# Substitutions in a nanobody against an Auxiliary Activity family 9 protein

The target is an Auxiliary Activity family 9 catalytic domain-containing protein from Leotiomycetes.

Target sequence: MLSIITLAGIISAVAAHGTVSGIVADGIYYIGYNPSMQYITPNPATVGWKTPKDLDNGFIAPAAYANADIICHVGAGNAQAAAPIKAGGKVNLQWTPWPTTHKGPVLDYLANCNGPCETADKSKLKWFKIGESALIDPKKMTNGYWATDQLIANNNTWTITIPTSIATGNYVLRHEIIGLHAAGQANGAQNYPQCFNLAVKSSGTENPDGVLATTFYKATDPGIKFDLYSAFTSYTIPGPPLYASAITVSQTAPPKPTASATGVYTVF

Starting nanobody, numbered sequentially along the chain: QLQLVESGGGLVQAGGSLRLSCTASGSSKVMGWFRQGPGKEREFVAVIAVSSGSAYYVDSVKGRFTISRDNAKNTLYLQMNSLKSEDTAVYYCAANLNLDWEMKYWGKGTRVTVSS

Modelled complex:
């Protein structure tokens, strides 16, 4: 039963992990959190939530889905800056090089902080899904052509659009890859969530219902316990259903940012 | 009880190269290099997550310094190229048995002097 992929997963632990290094929001680049920032005094404020315990660019396994670490990654603390963006605007998420063996879905969620995101209680955030892409073509590549393959093809980036329907407010964007390369085994799925503060200016008025992130996934969900090396033809995307007014984005080459910024402190 | 011993410091001309070593008495999950220049607070230089090999650098050394590790020897390295006078410092090896916020174990340091 020790497959080349199981052995490759163990061997590639050094090269297999990834994290979002930064985002481009409405054409402006914002650096994400880098776990080594914990060693800089004072700690830099970034738009990305702090994950100082994630120095190995690791993942959350299914056994931890009920733990707070699923929300914004291991030991996450609130980001202290936010990226301004208009509803309908694009966010391009820029990953460190993603391993080709780590096929799986790319999922995006928003939560309204109902106040400053800098001090929001992450355990109370209610999330609605604004993007999902997973199995694109089961026959295009060995083990299928997935959202992660498209992410790699676009220079390790992914683009989402902020729904035009939502009200002006402070939101957290939760961007996640689920790696399925070991997901045929119990506790084998690998969740890579990253969170970013967005200050959304909008003409929309909706405050969508959401769910707690600790309820998104069960270890037994067909999209979590999933044999990537089987003769599958379909995939059930895990998590809550897509928000009805979510905007689907065709993935293309990443934008060239026009400037860089650290973000703003917001108090909507 | 982890013990860390640095070596490889010395006097070098600006633009030159130097390789620091740090031998650890046992395994750890994170190792790094910090430095303290004359009259300055100790500052972060580079860190490596042992199992993944993920490496991070302070901006002032990116592209010039490379952190690496020989897992079989429990030895951490810092290859320092294109050295500048502002790199003059005592360099400390540091480690933690966990992927925690603080470095828990520190070496006694090795001095690097970069002359113009």
């Amino acid at each position: 039963m020790l497959s080349i992929i199981t052995l490759a997963g163990i061997i590639s632990a050094v090269a297999a992990h990834g994290t979002v290094s930064g985002i481009v929001a409405d054409g402006i680049y914002y650096i994400g959190y880098n776990p080594s920032m914990q060693y800089i005094t004072p700690n830099p404020a970034t738009v990305g939530w702090k994950t100082p315990k994630d120095l190995d660019n690791g993942f959350i396994a299914p056994a931890a889905y009920a733990n707070a670490d699923i929300i914004c990654h291991v030991g996450a603390g609130n980001a202290q800056a936010a990226a301004p963006i208009k509803a309908g605007g694009k966010v391009n998420l820029q990953w460190t090089p993603w391993p080709t063996t780590h096929k799986g879905p790319v999922l995006d969620y928003l939560a309204n902080c109902n106040g400053p995101c800098e001090t929001a209680d992450k355990s109370k955030l209610k999330w609605f899904k604004i993007g999902e892409s997973a199995l694109i073509d089961p026959k295009k590549m060995t083990n299928g052509y997935w959202a992660t393959d498209q992410l790699i093809a676009n220079n390790n980036t992914w683009t989402i659009t902020i729904p035009t329907s939502i009200a002006t407010g402070n939101y957290v964007l939760r961007h996640e890859i689920i790696g399925l390369h070991a997901a045929g085994q119990a506790n084998g799925a690998q969740n890579y969530p990253q969170c970013f503060n967005l200050a959304v200016k909008s003409s929309g008025t909706e405050n969508p219902d959401g769910v707690l992130a600790t309820t998104f996934y069960k270890a037994t969900d067909p999209g979590i316990k999933f044999d990537l090396y089987s003769a599958f033809t379909s995939y059930t995307i895990p998590g809550p259903p897509l928000y009805a007014s979510a905007i689907t984005v065709s993935q293309t080459a990443p934008p060239k940012p026009t400037a860089s910024a650290t973000g703003v402190y917001t108090v909507f | 009880q982890l013990q860390l011993v640095e070596s490889g410091g010395g006097l070098v001309q600006a633009g030159g190269s130097l390789r620091l070593s740090c031998t650890a008495s046992g395994s750890s999950k994170v190792m790094g290099w910090f430095r303290q220049g004359p009259g300055k607070e100790r500052e972060f230089v580079a860190v490596i997550a042992v199992s993944s090999g993920s490496a991070y650098y302070v901006d002032s050394v990116k592209g010039r310094f490379t952190i690496s590790r020989d897992n079989a020897k429990n030895t951490l390295y810092l290859q320092m190229n294109s050295l500048k006078s502002e790199d003059t410092a005592v360099y400390y090896c540091a480690a933690n048995l966990n992927l925690d916020w603080e470095m828990k174990y520190w070496g006694k340091g090795t001095r690097v002097t970069v002359s113009s």

All structures and effects on binding described here are computed predictions, not measurements.

## Round 1: Ser52→Gly

The binder is modified by Ser52→Gly, and its predicted affinity holds steady. Ser52 rests against target Asp56, whereas glycine makes no lasting contact, and binder Tyr56 loses its hydrogen bond to the backbone of target Leu55. Neither contact appears decisive here. The starting design remains the reference, which is replaced only when a variant improves on it.

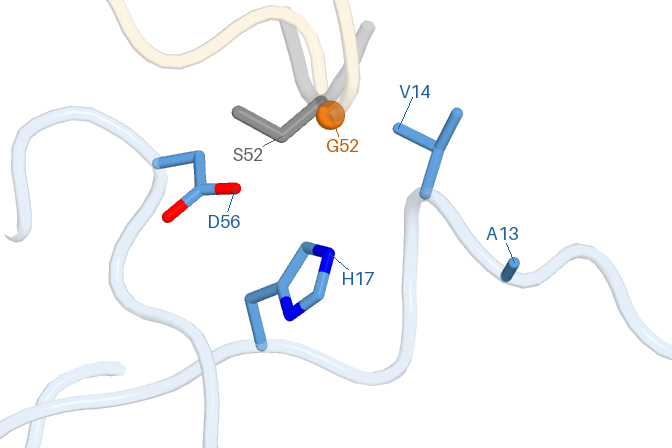
Ser52→Gly near target His17 and Asp56, with the old side chain gray, the new residue orange and target residues blue. Each close-up shows one of several predicted models, with close polar atoms joined by dashes; the text follows the consensus of the predictions, so the two can differ.

## Round 2: Ser54→Ile

Relative to the reference, Ser54→Ile is predicted to benefit binding. Serine only grazes target Leu55, Asp56 and Asn57. Isoleucine settles against the last two, and binder Leu99 gains contact with target Leu55. The larger side chain probably covers loop surface that serine can hardly reach. Ile54 is carried forward.

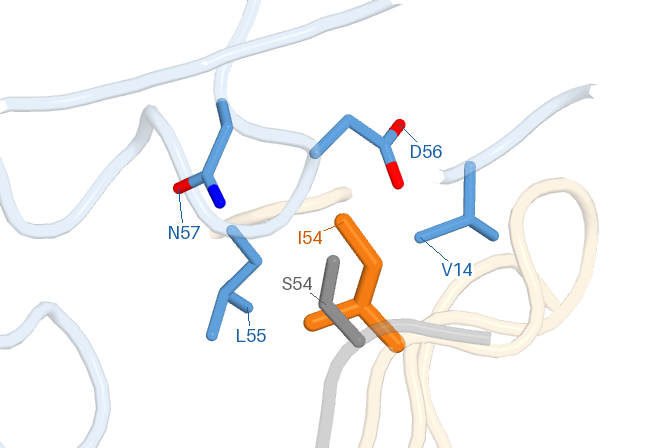
Ser54→Ile beside target Leu55, Asp56 and Asn57.

## Round 3: Ala49→Phe

In brief, the prediction for Ala49→Phe is much worse. The alanine methyl group touches target Leu55, but with phenylalanine the binder has no reliable placement on the target. A ring probably cannot fit where the two proteins approach so closely.

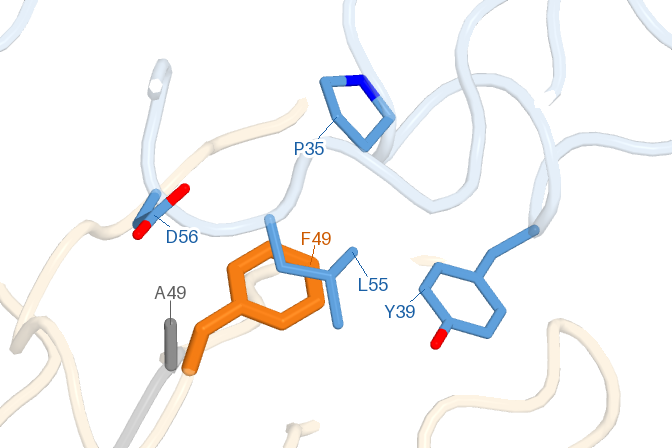
Ala49→Phe with target Pro35, Tyr39, Leu55 and Asp56.

## Round 4: Tyr56→Arg

With Tyr56→Arg, the binder's predicted affinity falls. Tyr56 lies against target Asn34, Pro35, Ser36 and Leu55 and hydrogen-bonds to the Leu55 backbone, bridging a helix and a loop. The arginine variant's position is uncertain, suggesting that a flexible, charged chain replaces this ring poorly.

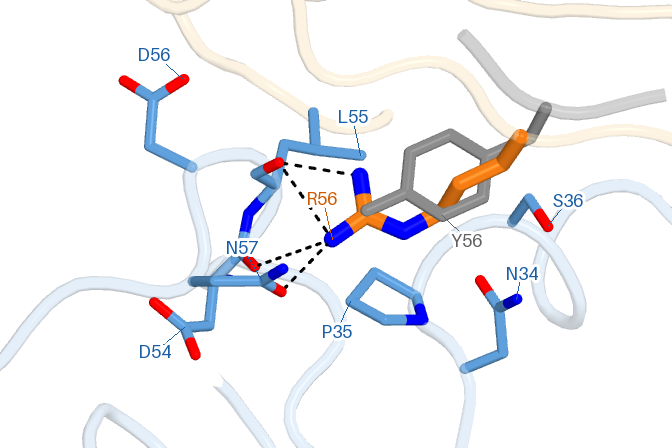
Tyr56→Arg with target Asn34, Pro35, Ser36 and Leu55.

## Round 5: Met103→Pro

Met103→Pro is expected to be highly detrimental to binding. Met103 contacts target Tyr39, and the proline variant yields no dependable complex. Proline lacks methionine's reach and also constrains the backbone, so either lost packing or a distorted binder loop could be responsible.

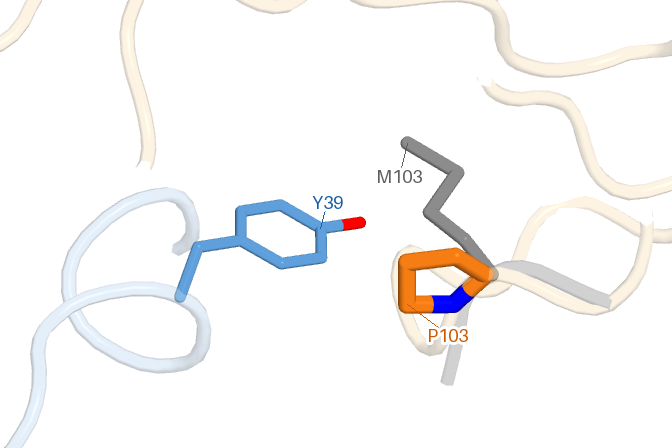
Met103→Pro near target Tyr39, with the variant laid onto the earlier design's pose.

## Round 6: Tyr56→Trp

In a word, the prediction for Tyr56→Trp is neutral. Tryptophan keeps the contacts with target Asn34, Pro35 and Ser36 and the hydrogen bond to the Leu55 backbone, while its packing shifts from Leu55 to Asn57. Another aromatic hydrogen-bond donor seems able to do the same job. The reference keeps tyrosine.

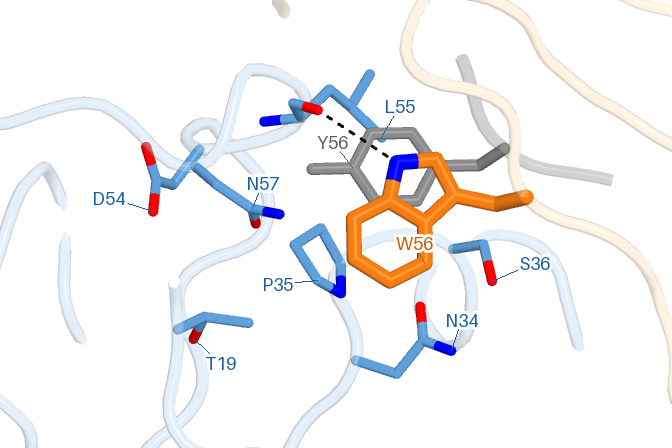
Tyr56→Trp with target Asn34, Pro35, Ser36, Leu55 and Asn57.

## Round 7: Tyr56→Ile

When the binder takes Tyr56→Ile, its modelled affinity falls sharply. Tyrosine's bridge between target Pro35 and Leu55 gives way to an uncertain arrangement. Isoleucine is short, branched and has no side-chain donor, so hydrophobicity alone appears insufficient.

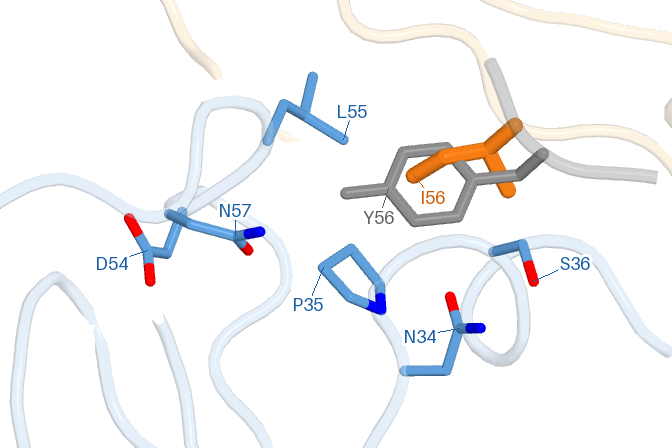
Tyr56→Ile near target Pro35, Ser36 and Leu55.

## Round 8: Tyr56→Met

Against the reference, Tyr56→Met is predicted to harm binding greatly. No trustworthy contacts replace those of tyrosine. Methionine reaches farther than isoleucine, but presumably lacks the flat, rigid face that suits the surface around target Pro35.

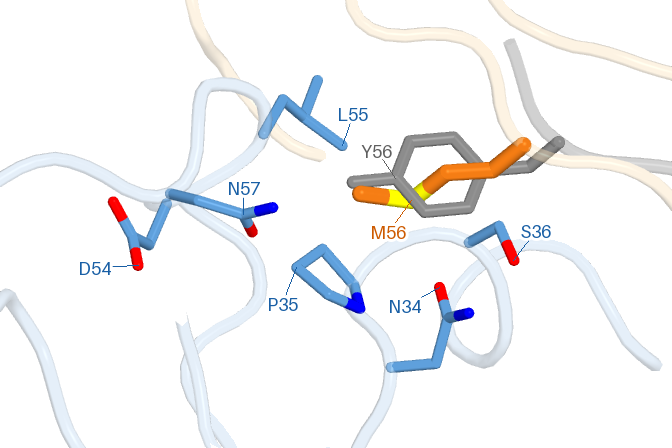
Tyr56→Met near target Asn34, Pro35 and Leu55.

## Round 9: Tyr56→Glu

The computed verdict on Tyr56→Glu is far worse. With the ring gone, the binder cannot be placed with confidence. Glutamate's carboxylate cannot donate a hydrogen bond to the backbone of target Leu55, and nearby target Asp54 may repel it.

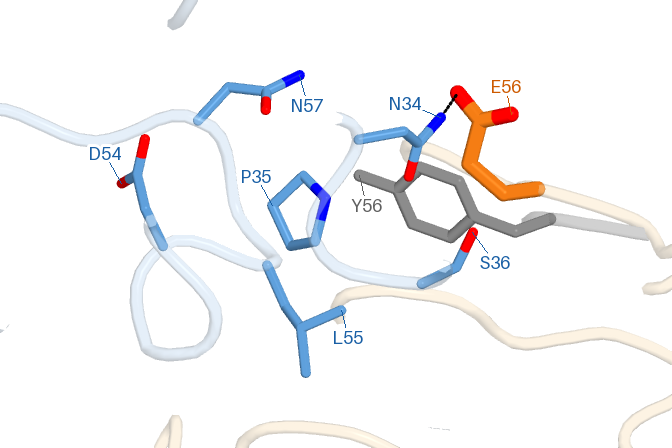
Tyr56→Glu near target Pro35, Asp54 and Leu55.

## Round 10: Ala49→Trp

The binder is altered by Ala49→Trp, and its predicted affinity drops steeply. Alanine's contact with target Leu55 is replaced by no credible bound arrangement. As with phenylalanine, crowding is the likely cause.

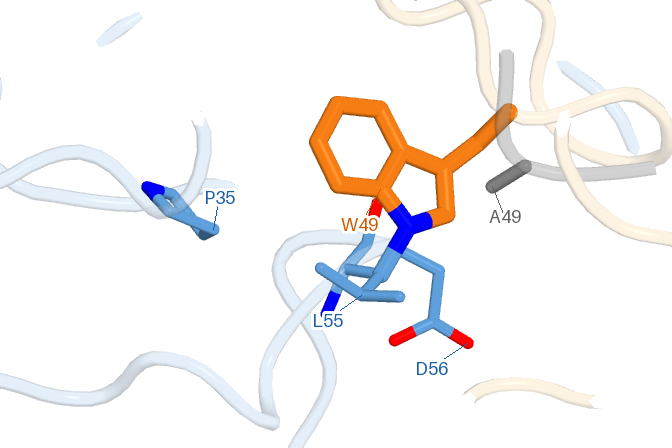
Ala49→Trp with target Pro35, Leu55 and Asp56.

## Round 11: Asp100→Ser

Asp100→Ser is expected to weaken binding relative to the reference. Aspartate only brushes target Gln38, Tyr39 and Lys53, yet the serine variant has no well-defined position on the target. Such faint contacts do not explain the loss.

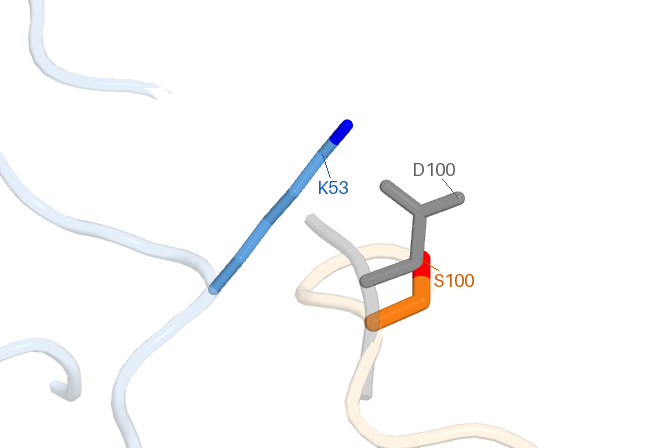
Asp100→Ser near target Lys53.

## Round 12: Tyr56→Phe

Summed up in a word, the forecast for Tyr56→Phe is worse. Phenylalanine keeps the ring but lacks the hydroxyl that bonds to the backbone of target Leu55, and the complex becomes uncertain. The loss is milder than with isoleucine, methionine or glutamate, suggesting that ring and hydroxyl both contribute. That one bond is probably not the whole explanation, since it disappears without cost in round 1.

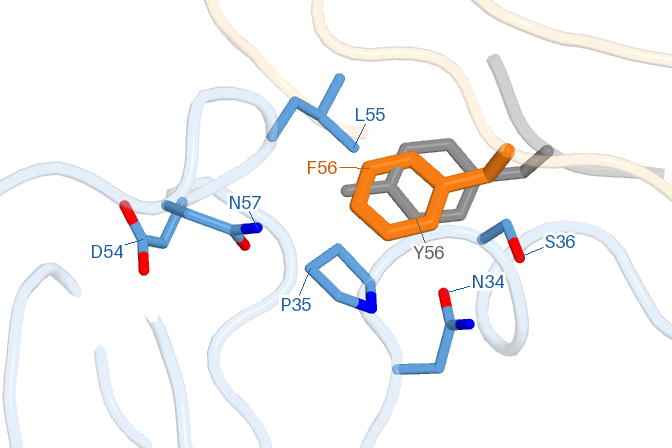
Tyr56→Phe with target Pro35, Ser36, Leu55 and Asn57.

## Round 13: Asp100→Gly

With Asp100→Gly, the binder's predicted affinity rises sharply. Like aspartate, glycine only skims target Gln38, Tyr39 and Lys53, adding faint contact with Pro52 and Leu55. These contacts hardly account for the gain. Glycine may allow a backbone shape or a close approach that side chains hinder. Gly100 joins Ile54 in the reference.

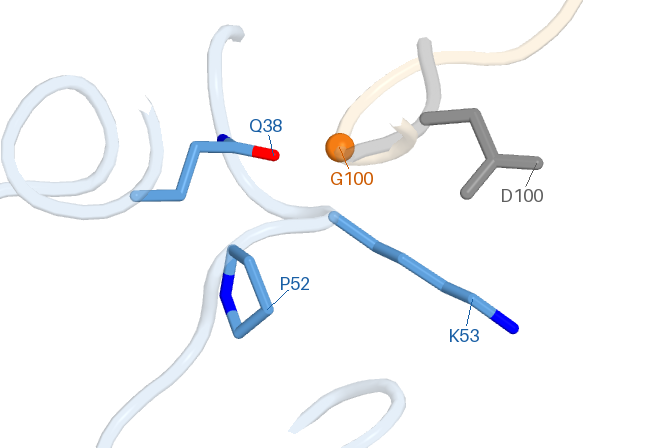
Asp100→Gly near target Gln38, Pro52 and Lys53.

## Round 14: Gly100→Ala

Relative to the new reference, Gly100→Ala is predicted to be strongly detrimental. Alanine keeps none of glycine's light contacts steadily. Binder Ala49 gains contact with target Asp56, and binder Trp101 with target Pro52, but these do not compensate. So large a penalty for one methyl group supports a need for glycine's small size or backbone freedom.

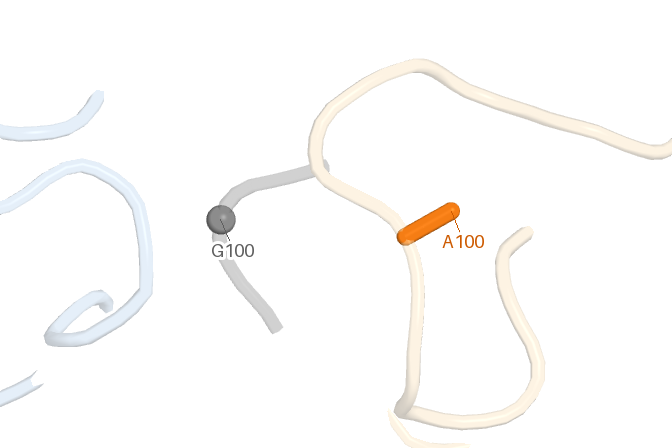
Gly100→Ala, with the old binder laid onto the new pose and no target residue close enough to draw.

## Round 15: Ala49→Asn

In short, Ala49→Asn is modelled as far worse. Asparagine retains alanine's contact with target Leu55 and adds Asp56, but hydrogen bonds vanish between binder Ser52 and target Asp56 and between binder Tyr56 and the backbone of target Leu55. Even modest extra bulk seems to displace neighboring interactions.

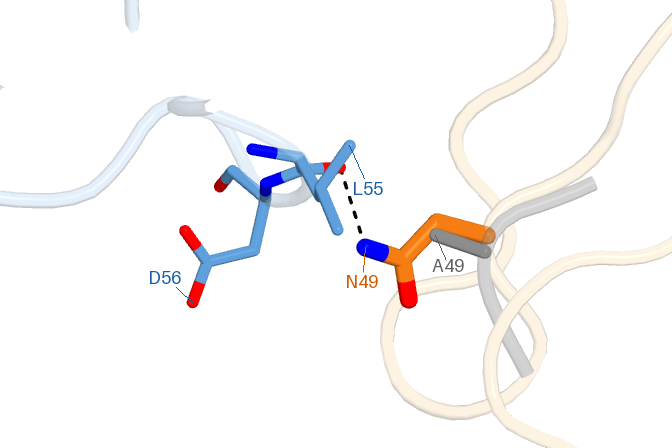
Ala49→Asn beside target Leu55 and Asp56.

## Round 16: Gly100→Leu

The binder receives Gly100→Leu, and its computed affinity falls a long way. Leucine presses against target Lys53, which glycine only grazes, while binder Trp101 loses its contact with that lysine. Since alanine also fares badly, giving up glycine probably matters more than this exchange.

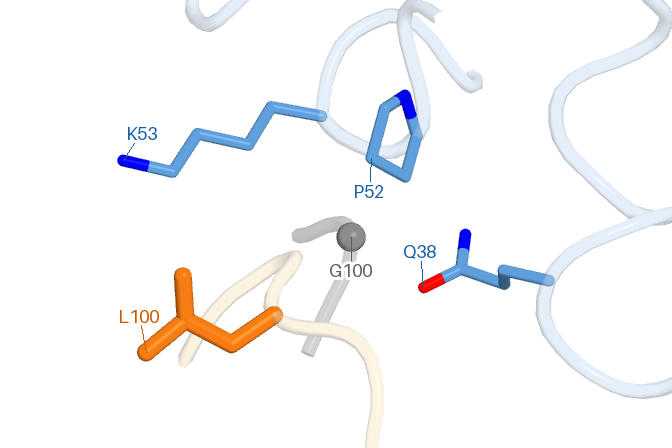
Gly100→Leu near target Gln38, Pro52 and Lys53.

## Round 17: Trp101→Asp

Trp101→Asp is expected to improve binding over the reference. Tryptophan lies against target Lys53 and hydrogen-bonds through its own backbone to target Gln38, whereas aspartate only brushes Gln38 and Tyr39. Elsewhere, binder Leu99 gains contact with target Lys53, and the backbone of binder Ser52 gains a hydrogen bond to target Asp56. Removing the bulky ring may let the binder seat better. Attraction to the lysine could also help, although no salt bridge is seen. Asp101 is carried forward.

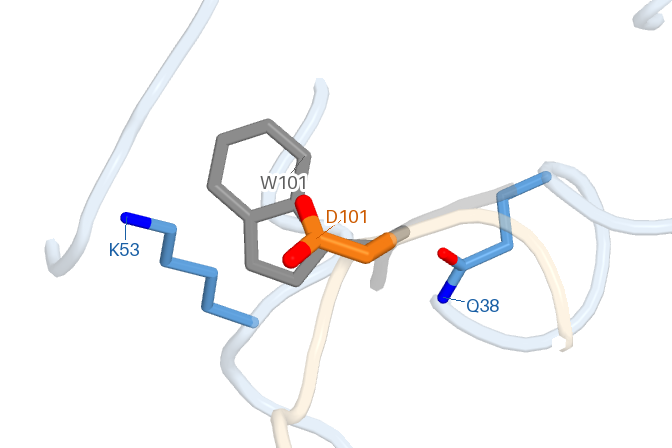
Trp101→Asp near target Gln38 and Lys53.

## Ser54→Ile, Asp100→Gly and Trp101→Asp together

The best design overall carries these three substitutions. It is predicted to bind far better than the starting nanobody, and its interface is modelled with confidence.

Final sequence: QLQLVESGGGLVQAGGSLRLSCTASGSSKVMGWFRQGPGKEREFVAVIAVSSGIAYYVDSVKGRFTISRDNAKNTLYLQMNSLKSEDTAVYYCAANLNLGDEMKYWGKGTRVTVSS

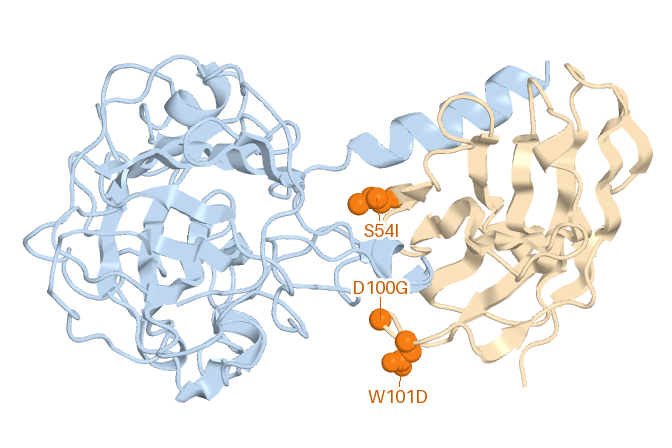
The final complex, with the target pale blue, the binder pale orange and the side chains that differ from the start as orange spheres.

## What this target wants from a binder

The predictions favor nonpolar cover for two target residues. Tyr39, in a helix, is met by binder Phe34, Phe44, Val47 and Met103, while Leu55, in a loop, is met by binder Val30, Ala49, Tyr56 and Leu99. Binder position 56 links the two regions and does best with an aromatic hydrogen-bond donor, either tyrosine or tryptophan.

Beside target Asp56 and Asn57, isoleucine is favored over serine at binder position 54. Binder Ser52 hydrogen-bonds to that aspartate in the final model, although glycine is tolerated there in the starting design. Elsewhere on the binder, smaller residues do better: alanine at 49, glycine at 100, and aspartate in place of tryptophan at 101.

The predictions argue against enlarging binder positions 49 or 100, removing the ring or the donor at 56, and placing proline at 103. An added contact does not by itself improve predicted binding, so each side chain is best judged together with its effect on the rest of the interface.